Q: The target is UPF0235 protein E3J82_03340 from a Thorarchaeota archaeon: MCPTYMSKMVVEDTADGVLLRVVVKPKSRTRTFIAEIGVESVNLNLRAPAREGKANAELLKRVAKLLKLSTADVVLVSGSKSRDKTLLIRGVMADRVLGALQAVKNNK

The starting antibody Fv has heavy (HC) and light (LC) chains, each numbered sequentially: VH: EVKLVESGGGLVKPGGSLKLSCAASGFTFSDSRMSWIRQTPEKRLEWVATIYGGDGNIYYPDSVKGRFTISKDNARNTLYLQMSSLRSGDTALYYCTRHVGGPEYGLVWGQGTTVTVSS VL: DVLMTQTPLSLPVSLGDQASISCRSSQSLQYYNNVTFLEWYLQKPGQSPKLLIYKVSNRASGVPDRFSGSGSGTDFTLKISRVEAEDLGVYYCFQDSVKSSTFGSGTKLEIK

This is the structural model for those sequences.
């Protein structure tokens, strides 16, 4: 499987920014944030419950921190009530997003 | 407490140069998207420069492109605007701003520093 | 660049009146899956602008519920159901795209 093909399934450059596809597990007891970088999405563990947008807020904050970006530039654009979510990342390109995710995963 | 304190404004002749500073505290400066926004004497608000976090992209409107340069000094938590080839139309109150995401999405503004370009 | 056209430029009111301010963009502000980065700010005399509404219709913390925002695509509205003295000042709409940020020309809300 080509690394370039995998990166375009998980992350995608668009005119409005980078789309990042994630699957979240709320109320996770593990300390590992990135559980898996899969073919079509990144599996993420969150501590917060799925209620009242708390898991969504944690997700956006932790992804922004990981990418060293403002939370203003990490936006939930799909899946507010679903474990399957799409984020819009502004001000950077897909290769940087994927590289940052891989670096954190490898250093855990 | 988030603080943004601008300085470096003053009176300058057309064609001159000036460097504005914004001392920032109370947030993770290196990660932040920051902008300079100016308010003209006619009370119009005009965006003049943005720098994204993490050594991210820098953008300018055509009206200042090539004349203004935004930069960050992460070690000093300071945002800069280097202005050159100043024109009378650049006369304004210059605000340093930080872009904040949820739960309170939007701009956080400093108090501004005044630049007057006059013969 | 995205142009933001604000009307009216001046809005004289009596206290207790309903007020409505329009903002139109030169292109759609609808990003992926209907996300729209449209904000409203109020600037009172001698102060920096303060956020009222973000993402079209969400009130910022501490903003009274007499303020409401609506709209989509290119057409947006700020409404004040009962104008109070502390609401006087200049209102600005603001769009925030990746490559640029643009303000409307402002609407001065003032006592007639």
């Amino acid at each position: 499987m080509c690394p370039t093909y995998m990166s375009k399934m998980v992350v995608e450059d668009t005119a409005d920014g980078v789309l990042l596809r994630v699957v979240v597990k709320p109320k996770s007891r593990t300390r590992t944030f990135i559980a898996e970088i899969g073919v079509e999405s990144v599996n993420l563990n969150l501590r917060a419950p799925a209620r009242e947008g708390k898991a969504n807020a944690e997700l956006l904050k932790r992804v922004a921190k990981l990418l060293k970006l403002s939370t203003a530039d990490v936006v939930l654009v799909s899946g507010s009530k679903s474990r399957d979510k799409t984020l819009l990342i502004r001000g950077v390109m897909a290769d940087r997003v994927l590289g940052a995710l891989q670096a954190v995963k490898n250093n855990k | 407490e988030v603080k943004l304190v601008e300085s470096g404004g003053g009176l300058v002749k057309p064609g001159g140069s000036l460097k504005l500073s914004c001392a920032a505290s109370g947030f993770t400066f290196s990660d932040s998207r920051m902008s300079w926004i100016r308010q003209t004497p006619e009370k119009r608000l005009e965006w003049v420069a943005t720098i994204y976090g993490g050594d991210g992209n820098i953008y300018y409107p055509d009206s200042v492109k090539g004349r203004f340069t935004i930069s960050k000094d992460n070690a000093r938590n300071t945002l800069y605007l280097q202005m050159s080839s100043l024109r009378s139309g650049d006369t304004a109150l210059y605000y340093c701003t930080r872009h904040v995401g949820g739960p309170e999405y939007g701009l956080v503004w400093g108090q501004g520093t005044t630049v007057t370009v006059s013969s | 660049d995205v142009l933001m056209t604000q009307t009216p430029l001046s809005l004289p009111v009596s206290l207790g009146d309903q007020a409505s301010i329009s903002c139109r963009s030169s292109q759609s502000l609808q990003y992926y899956n209907n996300v729209t980065f449209l904000e409203w700010y109020l600037q009172k005399p001698g102060q920096s602008p303060k956020l009222l509404i973000y993402k079209v219709s969400n009130r910022a913390s501490g903003v009274p519920d007499r303020f409401s925002g609506s709209g989509s695509g290119t057409d947006f509205t700020l409404k004040i159901s009962r104008v109070e003295a502390e609401d006087l000042g200049v209102y600005y709409c603001f769009q925030d795209s990746v490559k640029s940020s643009t303000f409307g020309s402002g609407t001065k809300l003032e006592i007639k």

A: All structures and outcomes here are model predictions, so experiments might show something different.

Q: What does LC D96R, in CDR-L3, do?

A: It ranks far worse than the start. LC Asp96 holds target Arg90 through a salt bridge and a backbone hydrogen bond. Arginine probably repels that partner, and the variant cannot be placed reliably on the target.

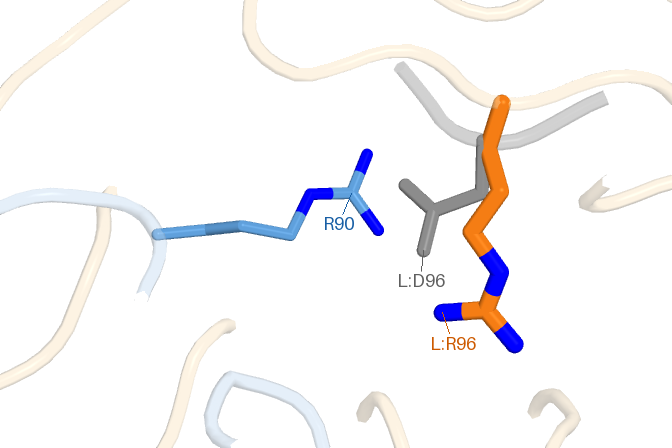
LC D96R is shown beside target Arg90, with the old side chain gray, the new one orange and target residues blue. The close-ups each come from a single predicted structure, whose polar contacts are dashed; some don't hold up in repeat predictions, and the text doesn't count them.

Q: And HC Y105I, in CDR-H3?

A: The ranking hardly moves, so tyrosine stays. HC Tyr105 rests against target Ala72 and hydrogen-bonds to Arg90, whereas isoleucine only grazes Ala72. Those contacts appear dispensable.

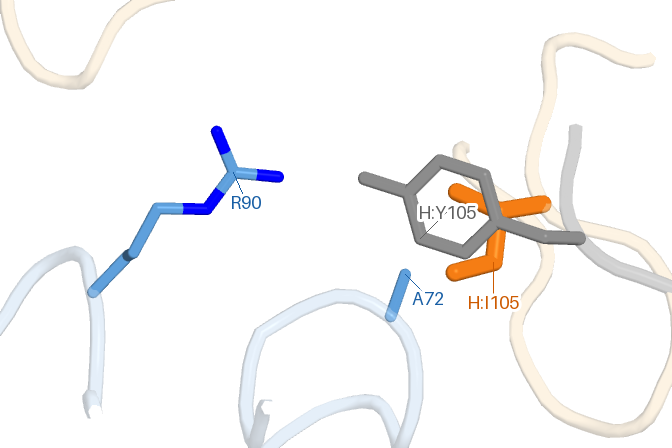
HC Y105I is shown with target Ala72 and Arg90.

Q: What about HC G101W in the same loop?

A: It is expected to hurt badly. HC Gly101 just brushes target Thr71 and Ala72, and with tryptophan no dependable binding arrangement emerges. The site may lack room, or the loop may need glycine's flexibility.

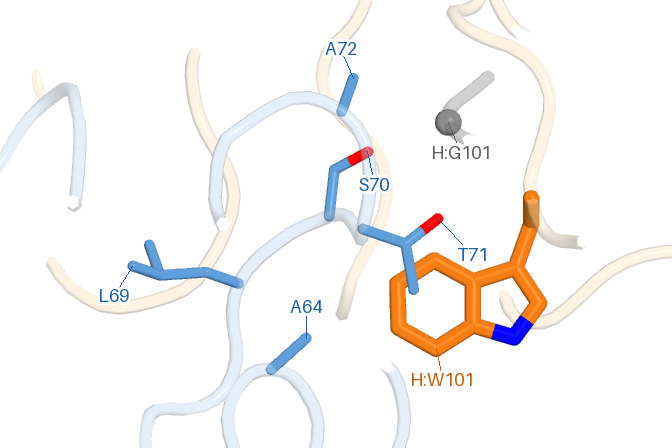
HC G101W is overlaid on the earlier pose, near target Ser70, Thr71 and Ala72.

Q: How does HC G102S fare with LC F37Y?

A: The pair ranks far worse. In the baseline, HC Gly102 skims target Thr71, while LC Phe37 in CDR-L1 lies against target Val75 and Arg90. The variant's placement is too uncertain to show which mutation is responsible.

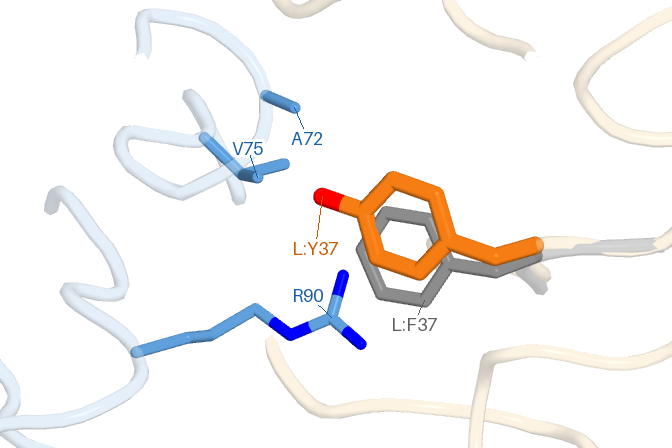
LC F37Y is overlaid on the earlier pose, with target Ala72, Val75 and Arg90.

Q: What happens with LC V98T, in CDR-L3?

A: It is predicted to stabilize the complex and becomes the baseline. Threonine keeps valine's packing against target Asp16 and Arg90 and adds a hydrogen bond to the Asp16 backbone, so a similar shape with a hydroxyl seems to suit this polar spot. Meanwhile, a bond to the target Val77 backbone passes from LC Asn33 to LC Asn34.

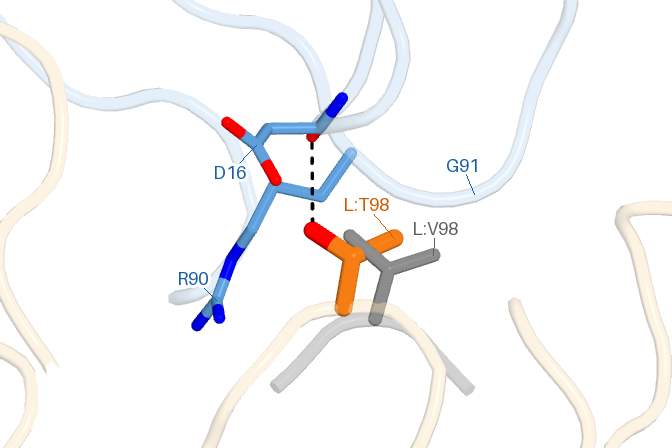
LC V98T is shown with target Asp16, Arg90 and Gly91.

Q: What about HC N57I with LC D96N and T98V?

A: This variant is inferior by the score. In CDR-H2, HC Ile57 still meets target Gly91 but loses the backbone hydrogen bond. LC Asn96 gives up the salt bridge to target Arg90, and LC Val98 the bond to target Asp16. Any of these losses could contribute.

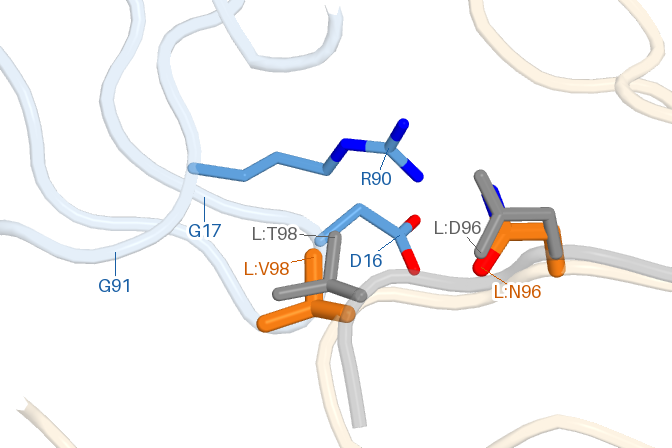
LC T98V and D96N are shown with target Asp16, Gly17, Arg90 and Gly91.

Q: How do HC G54N and LC Y31K do together?

A: They rank better, and both enter the baseline. In CDR-L1, Lys31 adds a salt bridge to target Asp16, where tyrosine offered only packing. In CDR-H2, Asn54 retains the backbone bond with target Lys68, now leans on that residue, and gains a backbone bond to target Arg96, as does HC Asp55.

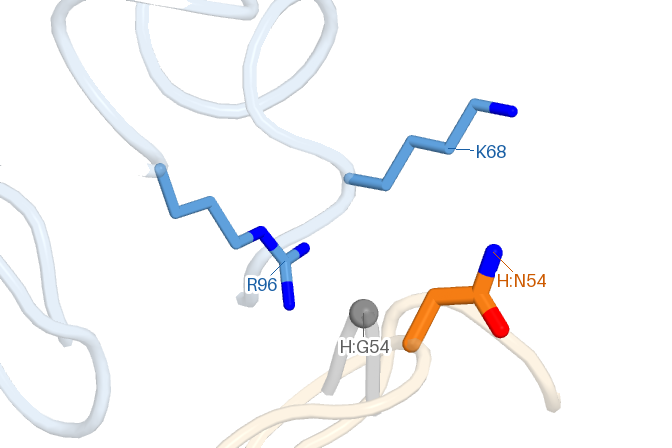
HC G54N is shown with target Lys68 and Arg96.

Q: What if HC N54G restores the glycine?

A: The result is essentially level, and Asn54 stays. Glycine loses the packing against target Lys68, and HC Gly53 takes over bonding to target Arg96 from HC positions 54 and 55. This suggests that LC Lys31 supplies most of the previous gain.

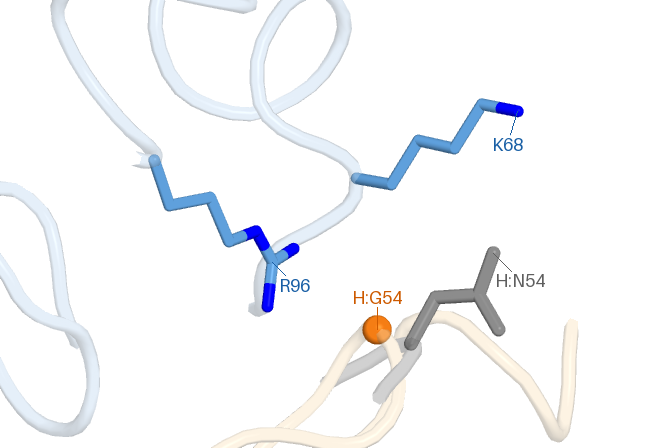
HC N54G is shown with target Lys68 and Arg96.

Q: And HC D55Y with LC Y32H?

A: They are expected to hurt. HC Tyr55 loses aspartate's backbone bond to target Arg96 and finds no lasting partner. LC His32 still sits against target Leu19 and Leu88, but drops tyrosine's Val77 contact and touches Thr14 without the former hydrogen bond. The two effects cannot be separated.

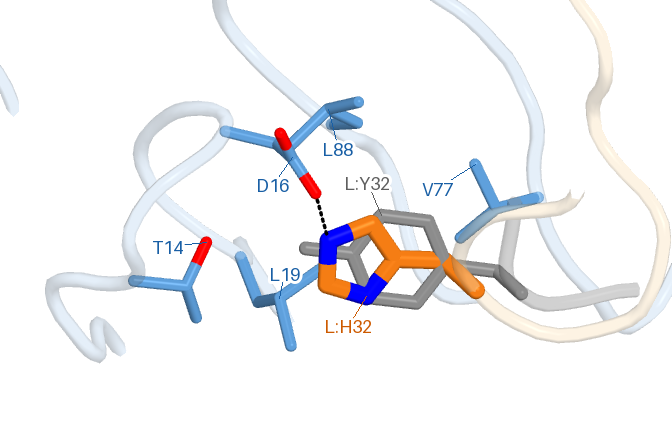
LC Y32H is shown with target Thr14, Asp16, Leu19, Val77 and Leu88.

Q: What comes of HC G101Y with LC V35P?

A: The variant ranks far worse, and the antibody sits differently. HC residue 101 leaves the target's Ser70 to Ala72 stretch for Ala15, Asp16 and Arg90. LC residue 35 trades faint contact with target Val75 and Val77 for equally faint contact with Gly91. Added bulk or proline's rigidity may disfavor the earlier arrangement.

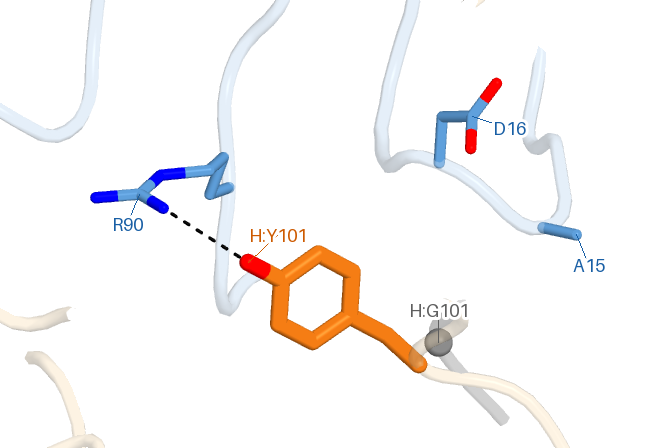
HC G101Y is shown with target Ala15, Asp16 and Arg90, with the old binder overlaid on the new pose.

Q: What does HC D55P do alone?

A: It is predicted to destabilize the complex. Proline keeps the backbone bond to target Arg96, but HC Asn54 loses its own bond there and its packing against target Lys68. HC His99 also loses its bond to target Ser70. Proline may constrain CDR-H2 in a less suitable shape.

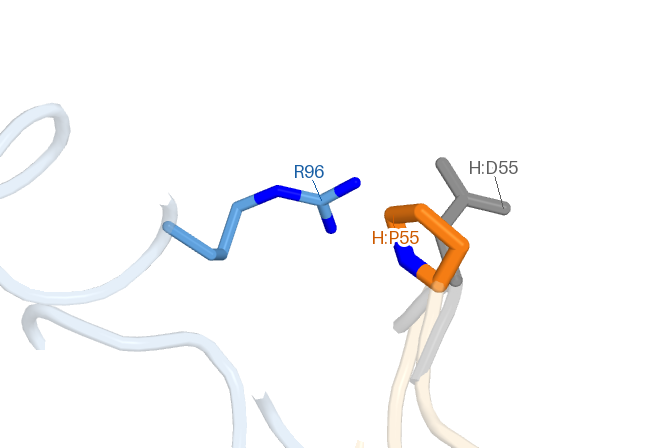
HC D55P is shown with target Arg96.

Q: How about HC D31S and G102D with LC N33D?

A: The combination is superior by the score and becomes the baseline. HC Asp102 nestles against target Thr71 and makes a backbone bond to it, where glycine had no persistent contact. In CDR-H1, Ser31 keeps the backbone bond with target Ser70 while its packing shifts from Lys68 to Leu69. LC residue 33, previously free, now grazes target Val77. Other contacts rearrange too, so no single mutation can take the credit.

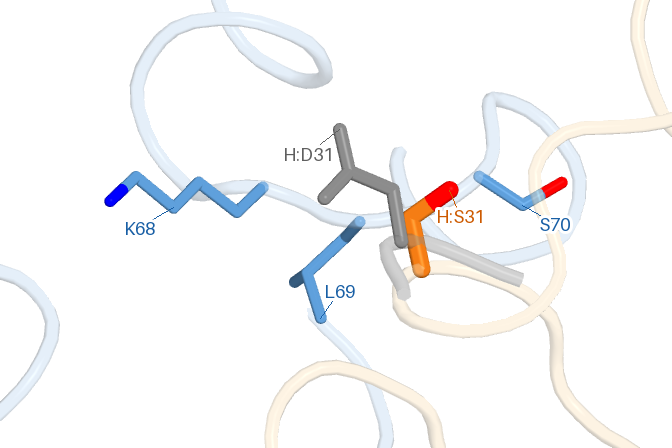
HC D31S is shown with target Lys68, Leu69 and Ser70.

Q: What is the effect of HC D102E?

A: It ranks worse. Glutamate loses the backbone bond and most of the contact with target Thr71, and HC Tyr105 comes away from target Ala72. With charge unchanged, the extra length is the likely problem.

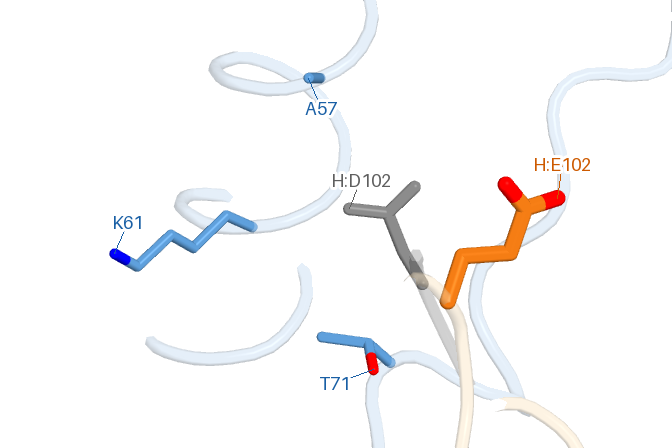
HC D102E is shown with target Ala57, Lys61 and Thr71.

Q: And HC Y105W with LC S97D?

A: Little change is predicted, so the baseline stands. Tryptophan meets target Ala72 as tyrosine does. LC Ser97 lightly touches target Arg90, whereas aspartate sits near the like-charged target Asp16. Both effects may be small, or they may cancel.

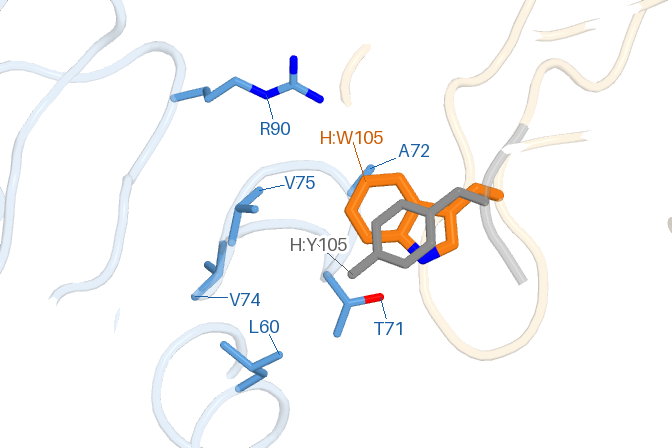
HC Y105W is shown with target residues including Thr71, Ala72 and Arg90.

Q: Where does HC S32R with LC D96Y land?

A: It is far inferior by the score. HC Arg32 contacts target Ser70 more fully than serine does, but LC Tyr96 forfeits both the salt bridge and the backbone bond to target Arg90. That loss is a plausible cause, consistent with the other Asp96 replacements, though it is not isolated here.

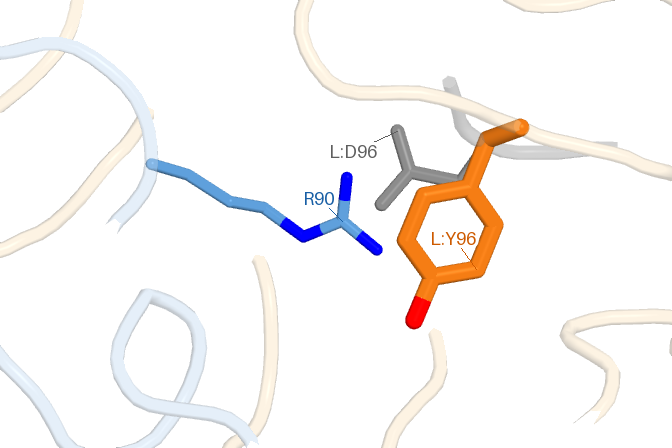
LC D96Y is shown with target Arg90.

Q: What about HC G101E with LC N34Y and F37Y?

A: Together they are expected to hurt greatly. HC Glu101 turns glycine's light contacts into hydrogen bonds with target Ser70 and Thr71, and LC Tyr34 reaches target Leu76 as well as Val77. However, LC Tyr37 loses most of its packing against target Val75 and Arg90, while HC Asp102 and Asp55 lose their backbone bonds to the target. The new contacts apparently fail to compensate.

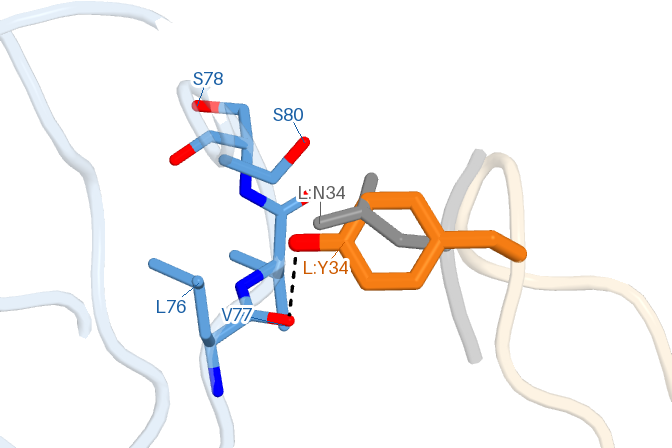
LC N34Y is shown with target Leu76, Val77, Ser78 and Ser80.

Q: Which design is best overall?

A: The one carrying HC D31S, G54N and G102D with LC Y31K, N33D and V98T. It ranks far better than the start, and its interface is predicted with confidence: VH: EVKLVESGGGLVKPGGSLKLSCAASGFTFSSSRMSWIRQTPEKRLEWVATIYGNDGNIYYPDSVKGRFTISKDNARNTLYLQMSSLRSGDTALYYCTRHVGDPEYGLVWGQGTTVTVSS VL: DVLMTQTPLSLPVSLGDQASISCRSSQSLQKYDNVTFLEWYLQKPGQSPKLLIYKVSNRASGVPDRFSGSGSGTDFTLKISRVEAEDLGVYYCFQDSTKSSTFGSGTKLEIK

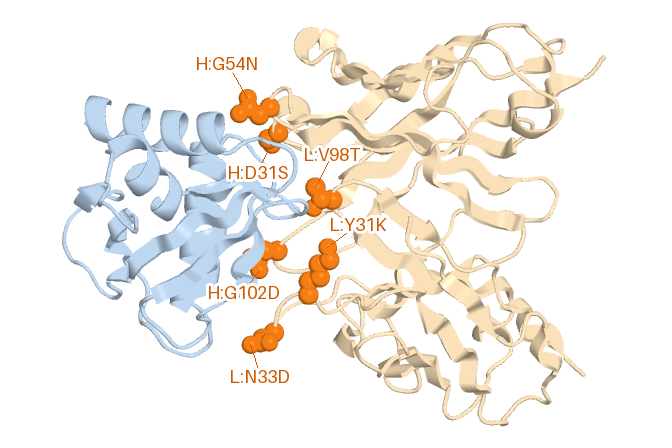
The final complex shows the target in pale blue and the binder in pale orange, with side chains that differ from the start as orange spheres.

Q: What does this target want from a binder?

A: The predictions favor complementary partners for target Arg90 and Asp16: aspartate at LC 96, lysine at LC 31, and a compact, hydroxyl-bearing threonine at LC 98 touching both. Around them, the aromatic LC Phe37 and HC Tyr52 lie against target Arg90, LC Tyr32 covers target Val77, and HC Arg33 pairs with target Asp73, although none is varied alone.

Along the target's Ser70 to Ala72 loop, they favor glycine at HC 101 and aspartate over glutamate at HC 102, while HC 105 tolerates other hydrophobic side chains. They disfavor removing the charge at LC 96, bulk at HC 101 and proline at HC 55. Tyrosine at LC 37 also looks risky, though it appears only alongside other mutations.